# Side-chain replacements in an antibody Fv directed at a RelE/ParE family toxin

The site on this type II toxin-antitoxin system RelE/ParE family toxin, from the Patescibacteria group, poses a mixed chemical problem. Its helices display aliphatic and aromatic side chains beside acidic and basic ones, so a binder must cover apolar surface without leaving buried charges unpaired.

Target sequence: MNDPEKLFRKISGKERILLVSLVDDILTKKKGLNIKKLENSDFYRCRKGRFRIIFHHEKNNIIIDSIKLRRENTYKDLKWTSLNWKNI

Starting antibody Fv: VH: EVQLVQSGAEVKKPGSSVKVSCKASGYTSILYALSWVRQAPGQGLEWMGVIVPPFEVENYAQKFQGRVTITADESTSTAYMELSSLRSEDTAVYYCARRGLSGPERAEYWGQGTLVTVSS VL: NFMLTQPHSVSESPGKTVTISCTRSSGSIGGRRVQWYQQRPGSAPTTVIYEANKRASGVPDRFSGSIDSSSNSASLTISGLKTEDEADYYCQSRDLAKLLLVFGGGTKLTVL

Modelled complex:
Amino acid sequence: MNDPEKLFRKISGKERILLVSLVDDILTKKKGLNIKKLENSDFYRCRKGRFRIIFHHEKNNIIIDSIKLRRENTYKDLKWTSLNWKNI
Amino acid sequence: EVQLVQSGAEVKKPGSSVKVSCKASGYTSILYALSWVRQAPGQGLEWMGVIVPPFEVENYAQKFQGRVTITADESTSTAYMELSSLRSEDTAVYYCARRGLSGPERAEYWGQGTLVTVSS
Amino acid sequence: NFMLTQPHSVSESPGKTVTISCTRSSGSIGGRRVQWYQQRPGSAPTTVIYEANKRASGVPDRFSGSIDSSSNSASLTISGLKTEDEADYYCQSRDLAKLLLVFGGGTKLTVL
Repeated sequence: MNDPEKLFRKISGKERILLVSLVDDILTKKKGLNIKKLENSDFYRCRKGRFRIIFHHEKNNIIIDSIKLRRENTYKDLKWTSLNWKNI
Repeated sequence: EVQLVQSGAEVKKPGSSVKVSCKASGYTSILYALSWVRQAPGQGLEWMGVIVPPFEVENYAQKFQGRVTITADESTSTAYMELSSLRSEDTAVYYCARRGLSGPERAEYWGQGTLVTVSS
Repeated sequence: NFMLTQPHSVSESPGKTVTISCTRSSGSIGGRRVQWYQQRPGSAPTTVIYEANKRASGVPDRFSGSIDSSSNSASLTISGLKTEDEADYYCQSRDLAKLLLVFGGGTKLTVL
């Protein structure tokens, strides 16, 4: 398992709660989410604020693959992209 | 199969603290949100708080703010609830309920309950 | 914050259908953030419905859940009622922007 602590040391407790809400919205298929299928892949990206959540489908289940944080200046994600939620 | 096993019953004096554990096994997805819920004799279910370890966040019902602490040790798949400054009104069965992140494990599984009796 | 209101008790005969309501006091109940729990006397609760309308593993298909946006309520429906369904039933919903969970007061189902 990658080290999710690196990401969360850089974001506030309020932002982490918003992230919990966003993950739940994705998992429950809430309408109106900003979702895009990534080209040449089975992955989808949901955007909200500075969060980008990568996920895919297995059967009728949604699997969260990674969570990215868009940094100020916009060209470098936090390394927490490697939270491997599908390899438990 | 998914299983949540809680620590055994406790008898406590007023003013002391209790710490109840909840160990998860059998999950195939990431262990996710875990709530502590209590039930006083003859009463309904009362939510105490939640922890979401992957995001390192927790929150508590206002009634328990300042007296309850929920923690998790994901290396042992175990969560804890500590309630301090116990009163007789805290006599209840304490339950943990936990979700996994994916699939059918998004439905909560419940622990067997832990009776905490507070008496002088 | 919000409250979830359930009838205190309901009763119905074996083989019939019963519906238990769960009404949210403020904010929309919409979405799939409603759970239903069954608690038999002396036992821990178990999940019967999660995400508004999904049955938990091992729950018979005669249990179903629904949302009615116009009345701002969720419902648990049990068809083909059996005596073993006699239990307390609780609804639960979440306000995840506040990381807050709310339980309904519970409904005692009697099967006569």

All structures and binding outcomes are computed predictions, unsupported by experimental affinity measurements. HC and LC mark the binder's heavy and light chains, and residues without a prefix belong to the target. Numbering is sequential along each chain and follows no antibody scheme. Each design is made from, and compared with, the best so far, called the incumbent.

## 1. HC p.Val57Trp

With HC p.Val57Trp in CDR-H2, the modelled interaction gets much weaker. The valine rests against Arg16 and Ile17 on a target helix, whereas the tryptophan variant cannot be placed reliably. The indole may be too bulky for this space, although no trustworthy contacts are available to confirm that.

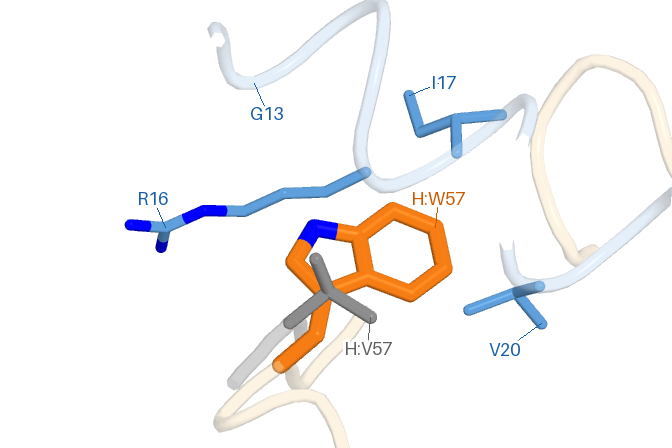
HC p.Val57Trp is shown with the old side chain in gray, the new one in orange, and target Gly13, Arg16, Ile17 and Val20 in blue. In every panel, a dashed line is a polar contact in that particular model; some don't hold up in repeat predictions, and the text doesn't count them.

## 2. HC p.Gly103Asp/HC p.Arg106Ser/LC p.Glu51Gly

The combination HC p.Gly103Asp/HC p.Arg106Ser/LC p.Glu51Gly ranks worse. In the incumbent's CDR-H3, HC Gly103 grazes Asn61 and HC Arg106 lies against Leu27, while LC Glu51 in CDR-L2 meets Thr28. Shortening the latter two side chains plausibly removes packing, but the variant has no dependable pose and no single replacement can be blamed.

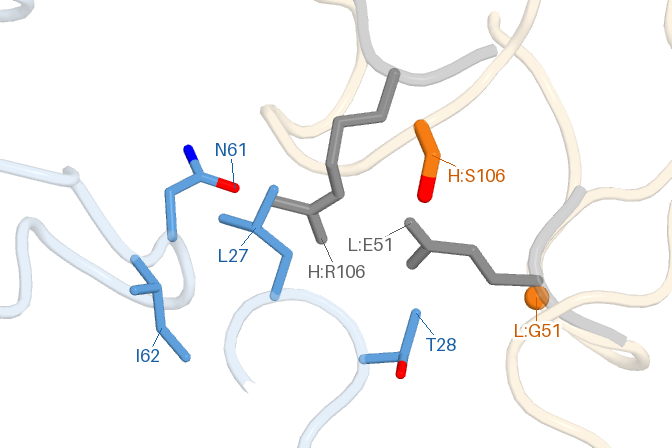
HC p.Arg106Ser/LC p.Glu51Gly is overlaid on the earlier design's pose, with Leu27, Thr28, Asn61 and Ile62.

## 3. HC p.Val57Asn

HC p.Val57Asn gives a predicted loss. Asparagine only brushes Gly13, Arg16 and Ile17, and the binder shifts. Some new packing appears, including HC Leu31 on Trp85, but HC Ile30 leaves Trp85, HC Val52 leaves Val20 and HC Phe55 leaves Val23. A polar amide seems a poor substitute for valine's apolar surface, even at similar size.

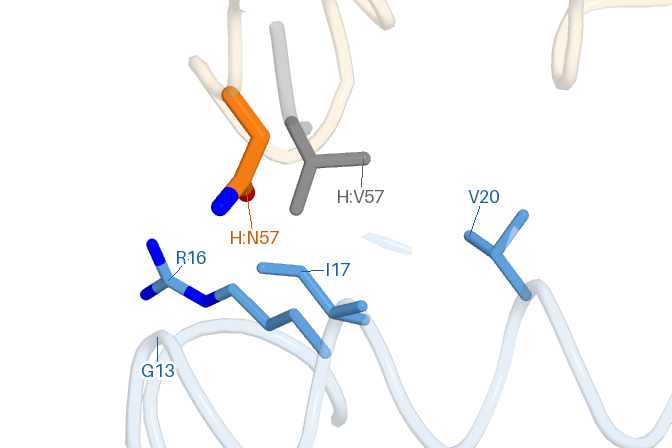
HC p.Val57Asn appears with Gly13, Arg16, Ile17 and Val20.

## 4. LC p.Leu96Ser

Predicted binding is essentially unchanged by LC p.Leu96Ser in CDR-L3. Leucine packs against Ser21 and Asp24; serine keeps the Ser21 contact and hydrogen-bonds to Asp24, while HC Tyr32 gains packing on Trp85. This polar patch apparently accepts a hydrogen bond in exchange for packing. The incumbent keeps its leucine.

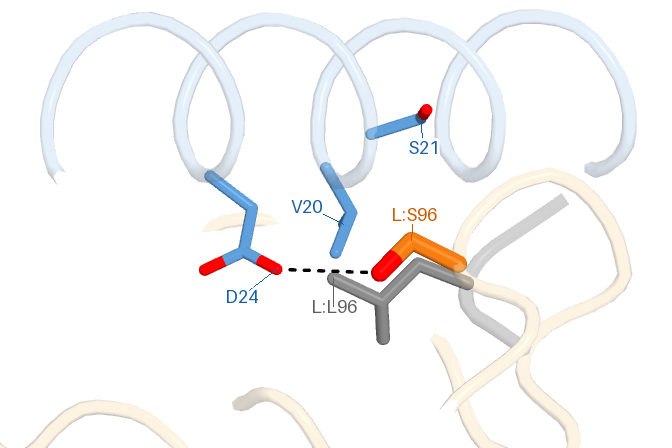
LC p.Leu96Ser is drawn beside Val20, Ser21 and Asp24.

## 5. HC p.Ile30Asn/HC p.Gly103Ile/LC p.Leu96His

The design carrying HC p.Ile30Asn/HC p.Gly103Ile/LC p.Leu96His is predicted to bind more weakly. In CDR-H1, HC Ile30 packs against Trp85 and Ile88, whereas asparagine merely skims Asn84. HC Ile103 gains packing on Asn61 and Ile63, and LC His96 hydrogen-bonds to Asp25, Lys30, Lys48 and, through its backbone, Ser21. However, the pose moves, separating HC Phe55 from Val23 and HC Leu101 from Trp85. The new contacts may not repay the lost apolar burial, though the individual effects are unresolved.

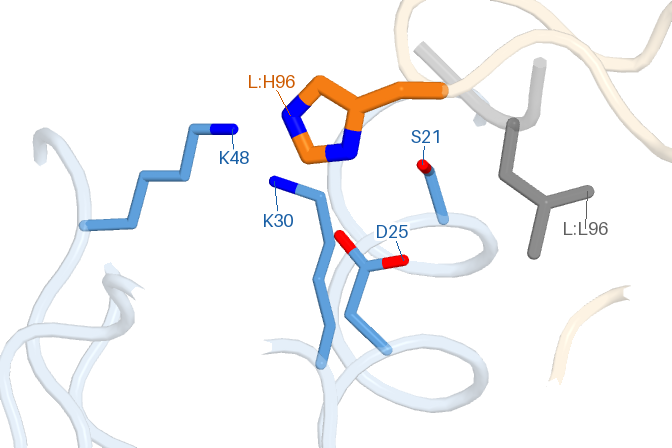
LC p.Leu96His is shown with Ser21, Asp25, Lys30 and Lys48, the old binder overlaid on the new pose.

## 6. HC p.Val57Gln

HC p.Val57Gln is predicted to diminish binding. Glutamine retains packing on Ile17 but not Arg16. In the altered pose, HC Phe55 trades Leu19 for packing on Arg16, HC Ser102 replaces HC Ile30 on Trp85, HC Val52 loses Val20, and LC Arg32 approaches the like-charged Lys29. Together, the tryptophan, asparagine and glutamine results suggest that this position needs a side chain both compact and apolar.

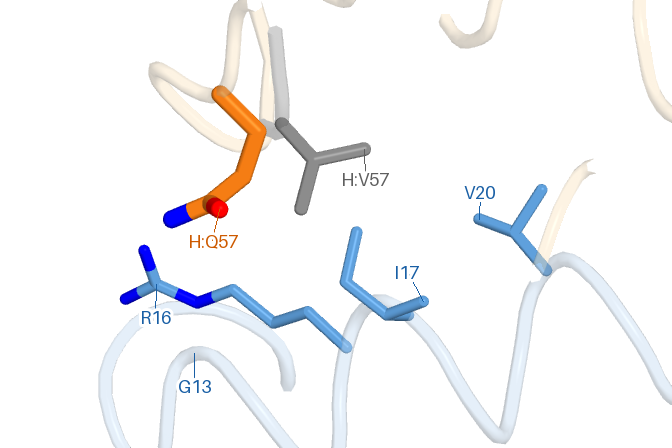
HC p.Val57Gln appears with Gly13, Arg16, Ile17 and Val20.

## 7. LC p.Glu51Ala

The single replacement LC p.Glu51Ala ranks worse. Glutamate lies against Thr28, and the alanine variant yields no reliable arrangement of the complex. A methyl group may be too short to reach Thr28, but lost packing cannot be distinguished from an effect of removing the charge.

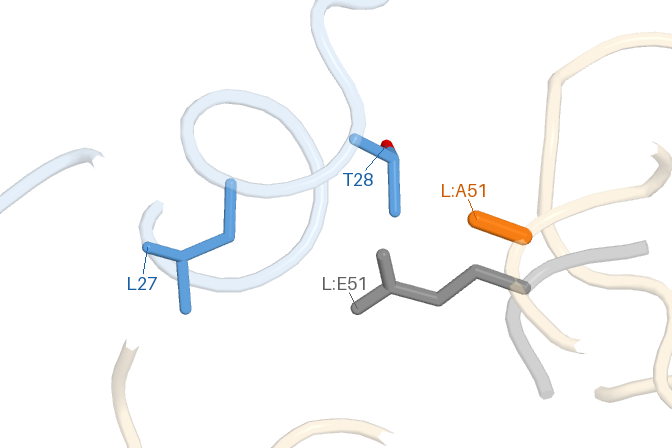
LC p.Glu51Ala is drawn beside Leu27 and Thr28.

## 8. HC p.Ile30Leu/HC p.Arg106Glu/LC p.Glu51Leu

The modelled interaction gets weaker with HC p.Ile30Leu/HC p.Arg106Glu/LC p.Glu51Leu. LC Leu51 preserves the Thr28 contact, but HC Leu30 and HC Glu106 find no stable partner, giving up their predecessors' packing on Trp85, Ile88 and Leu27. Charge reversal near an acidic helix could also contribute, although this design does not isolate it.

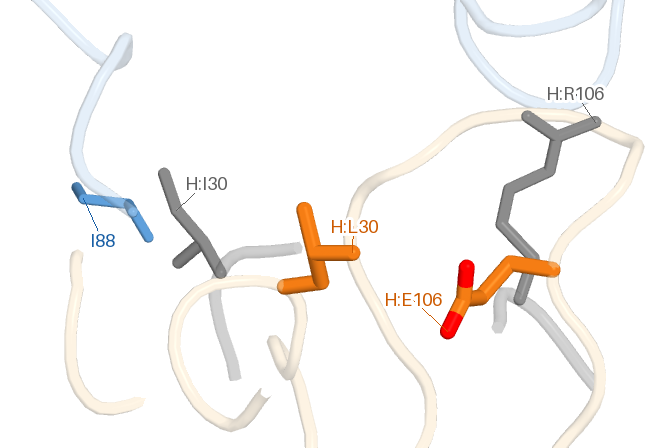
HC p.Ile30Leu/HC p.Arg106Glu is shown with Ile88, the old binder overlaid on the new pose.

## 9. HC p.Leu101Ile

HC p.Leu101Ile in CDR-H3 ranks about level with the incumbent. Leucine contacts Leu27 and Trp85, while isoleucine settles on Trp80. HC Pro54 also reaches Trp80, and HC Ile30 loses Ile88. One set of hydrophobic contacts appears to substitute for another, and the starting Fv remains the incumbent.

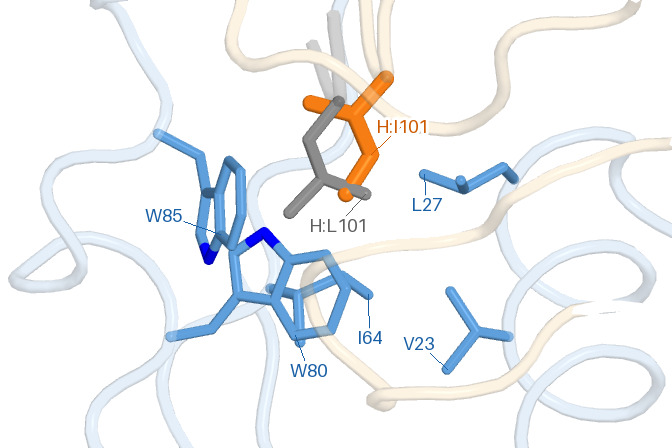
HC p.Leu101Ile appears with Val23, Leu27, Ile64, Trp80 and Trp85.

## 10. LC p.Arg94Ser

LC p.Arg94Ser in CDR-L3 gives a large predicted gain. Arginine forms a salt bridge with Asp24, whereas serine makes no persistent target contact, and LC Arg33 now packs against Asp24. Because LC Arg33 and HC Arg99 already pair with that aspartate in the starting Fv, removing another arginine may relieve crowding and repulsion among positive charges. A salt bridge can thus be dispensable when its partner is otherwise satisfied. This design becomes the incumbent.

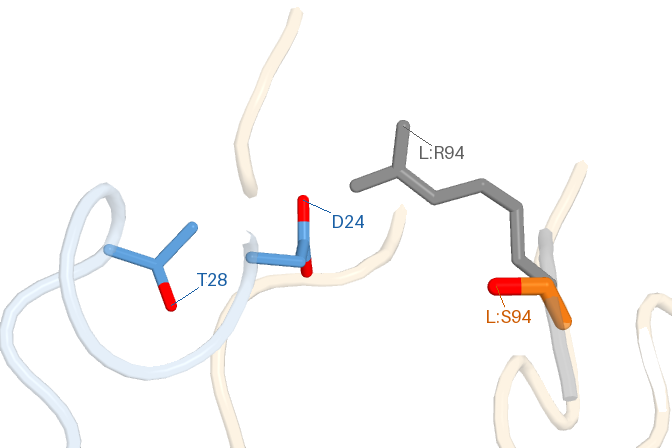
LC p.Arg94Ser is drawn beside Asp24 and Thr28.

## 11. HC p.Glu56Arg/LC p.Arg33Gly/LC p.Ala97Asp

With HC p.Glu56Arg/LC p.Arg33Gly/LC p.Ala97Asp, the Fv is predicted to bind far more weakly. In CDR-L1, LC Arg33 hydrogen-bonds to Ser21 and forms salt bridges with Asp24 and Asp25; glycine keeps none of these. HC Glu56 packs on Phe8 and bonds through its backbone to Arg16, whereas HC Arg56 bonds to the Asn84 backbone in a displaced pose. LC Asp97 hydrogen-bonds to Gly13 and Arg16, while HC Phe55 loses its bond to Arg16 and LC Arg32 leaves Thr28. Loss of the LC Arg33 network is a plausible cause, but is not isolated.

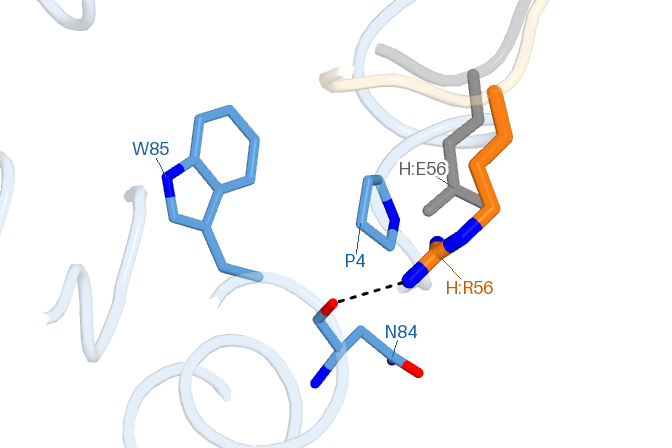
HC p.Glu56Arg is shown with Pro4, Asn84 and Trp85, the old binder overlaid on the new pose.

## 12. HC p.Glu105Val

A predicted loss follows HC p.Glu105Val in CDR-H3. Glutamate has no lasting target contact, valine scarcely reaches Ile88, and HC Ile30 comes away from Trp85. The direct contacts explain little; an effect on loop shape or charge balance is possible.

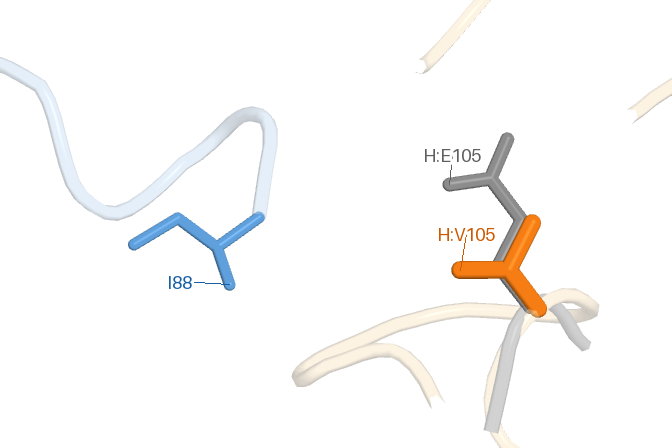
HC p.Glu105Val appears with Ile88.

## 13. HC p.Glu56Arg

Alone, HC p.Glu56Arg in CDR-H2 leaves the modelled interaction about as strong as before. Arginine preserves the Phe8 packing and the backbone hydrogen bond to Arg16, and adds a salt bridge to Glu5. HC Tyr32 engages Val20, but HC Phe55 loses its backbone bond to Arg16. These changes may offset one another, and the replacement is not retained.

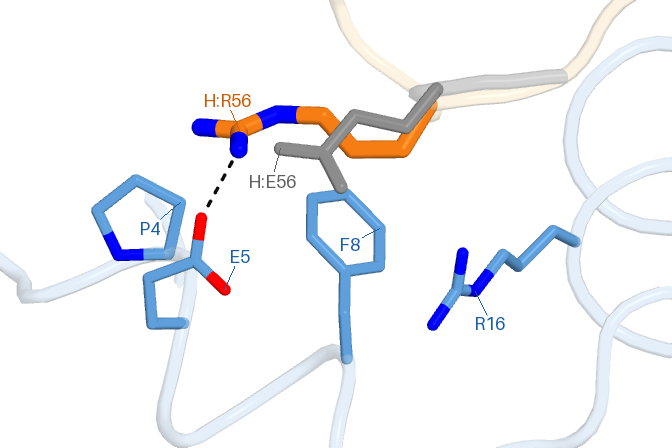
HC p.Glu56Arg is drawn beside Pro4, Glu5, Phe8 and Arg16.

## 14. LC p.Ala97Asp

LC p.Ala97Asp in CDR-L3 is predicted to be neutral. Both side chains only graze Ile17, Leu18 and Ser21. HC Tyr32 gains contact with Val20 while HC Pro54 loses Trp85, and the incumbent stands. Since this replacement and HC p.Glu56Arg are each tolerated, LC p.Arg33Gly is the likeliest source of the loss in design 11, though a combined effect remains possible.

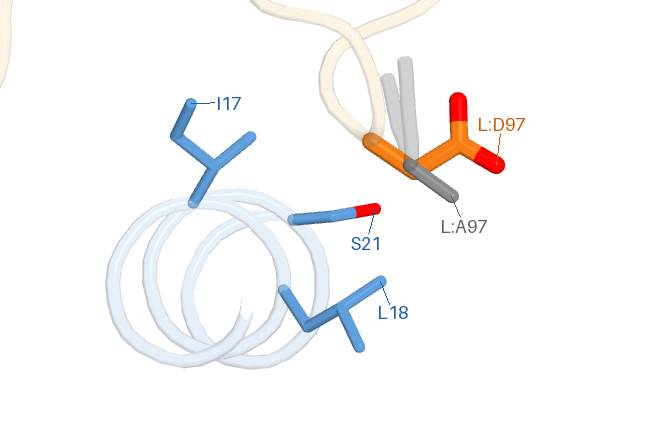
LC p.Ala97Asp appears with Ile17, Leu18 and Ser21.

## 15. HC p.Tyr32Ile

HC p.Tyr32Ile in CDR-H1 ranks far worse. Tyrosine touches Val20, Val23 and Trp85 only lightly, and isoleucine holds no consistent contact. Yet the binder moves: HC Val52 loses Val20, and HC Phe55 loses both Ile67 and its backbone bond to Arg16. The aromatic ring may support the neighboring CDR-H2 contacts, a role that its own sparse contacts would conceal.

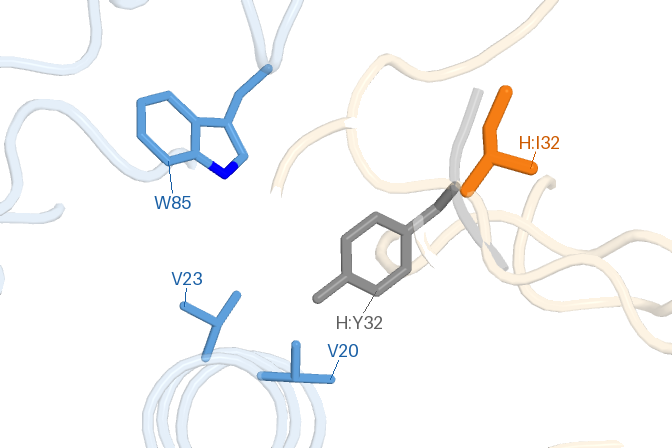
HC p.Tyr32Ile is drawn beside Val20, Val23 and Trp85.

## 16. HC p.Pro54Ala/HC p.Pro104Lys/LC p.Ala97Asp

HC p.Pro54Ala/HC p.Pro104Lys/LC p.Ala97Asp is predicted to boost binding. HC Ala54 gives up proline's packing on Trp85 and just brushes Pro4 and Phe8. Like their predecessors, HC Lys104 skims Asn61 and LC Asp97 skims Ile17, Leu18 and Ser21. Elsewhere, HC Leu101 leaves Trp85, HC Leu31 and HC Ser102 pack against Ile64, and HC Ser102 hydrogen-bonds to the Ile64 backbone. Removing prolines may let the loops settle against this strand, but no replacement can be credited individually. All three are carried forward.

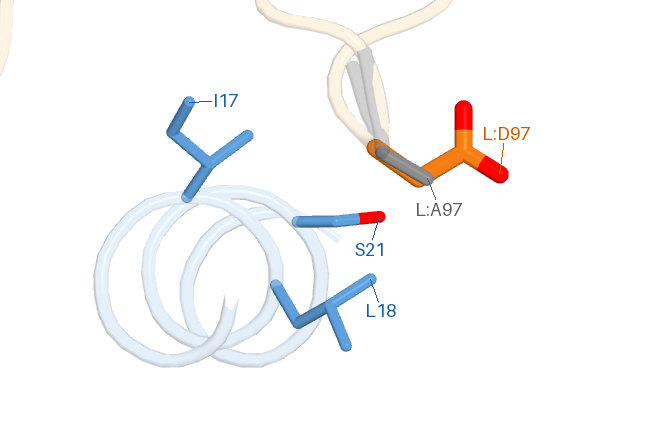
LC p.Ala97Asp is shown with Ile17, Leu18 and Ser21.

## The resulting Fv and the target's preferences

Design 16 is the overall best and ranks far better than the starting Fv. It carries HC p.Pro54Ala/HC p.Pro104Lys/LC p.Arg94Ser/LC p.Ala97Asp, and its interface is predicted with confidence.

Final sequence: VH: EVQLVQSGAEVKKPGSSVKVSCKASGYTSILYALSWVRQAPGQGLEWMGVIVPAFEVENYAQKFQGRVTITADESTSTAYMELSSLRSEDTAVYYCARRGLSGKERAEYWGQGTLVTVSS VL: NFMLTQPHSVSESPGKTVTISCTRSSGSIGGRRVQWYQQRPGSAPTTVIYEANKRASGVPDRFSGSIDSSSNSASLTISGLKTEDEADYYCQSSDLDKLLLVFGGGTKLTVL

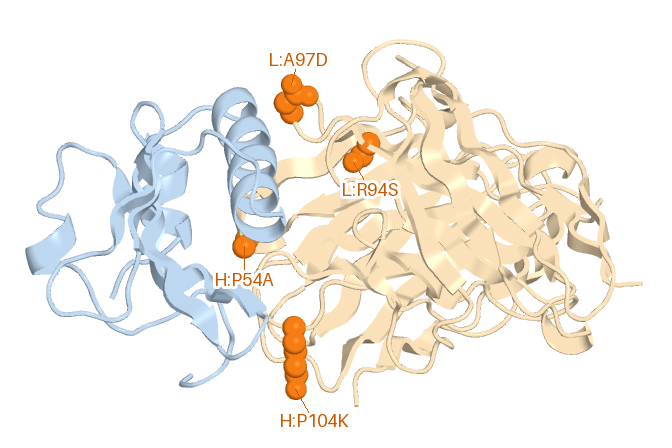
The whole final complex is shown with the target in pale blue, the binder in pale orange, and side chains that differ from the start as orange spheres.

The predictions favor an apolar CDR-H2 over the target's hydrophobic face. Aromatic HC Phe55 covers Phe8, Leu19, Val20, Val23 and Ile67, flanked by compact HC Val52 on Val20 and HC Val57 on Arg16 and Ile17. HC Ile30 on Trp85 and LC Leu99 on Ile17 extend this surface, and HC Tyr32 appears to support it.

At the acidic patch, they favor HC Arg99, HC Arg106 and LC Arg33 around Asp24, with LC Arg33 also reaching Ser21 and Asp25, and a small neutral serine at LC position 94. LC Arg32 and LC Glu51 cover Thr28. Along the strand, the best model uses small residues, HC Ser102 and HC Gly103, to hydrogen-bond to the backbone of Ile64 and Ile62.

The predictions disfavor bulky or polar residues at HC position 57, an additional arginine crowding Asp24, and loss of HC Tyr32, HC Glu105, LC Glu51 or, probably, LC Arg33. They tolerate some polar replacements at HC position 56 and LC positions 96 and 97, but argue against new contacts that come at the cost of moving CDR-H2 off the hydrophobic face.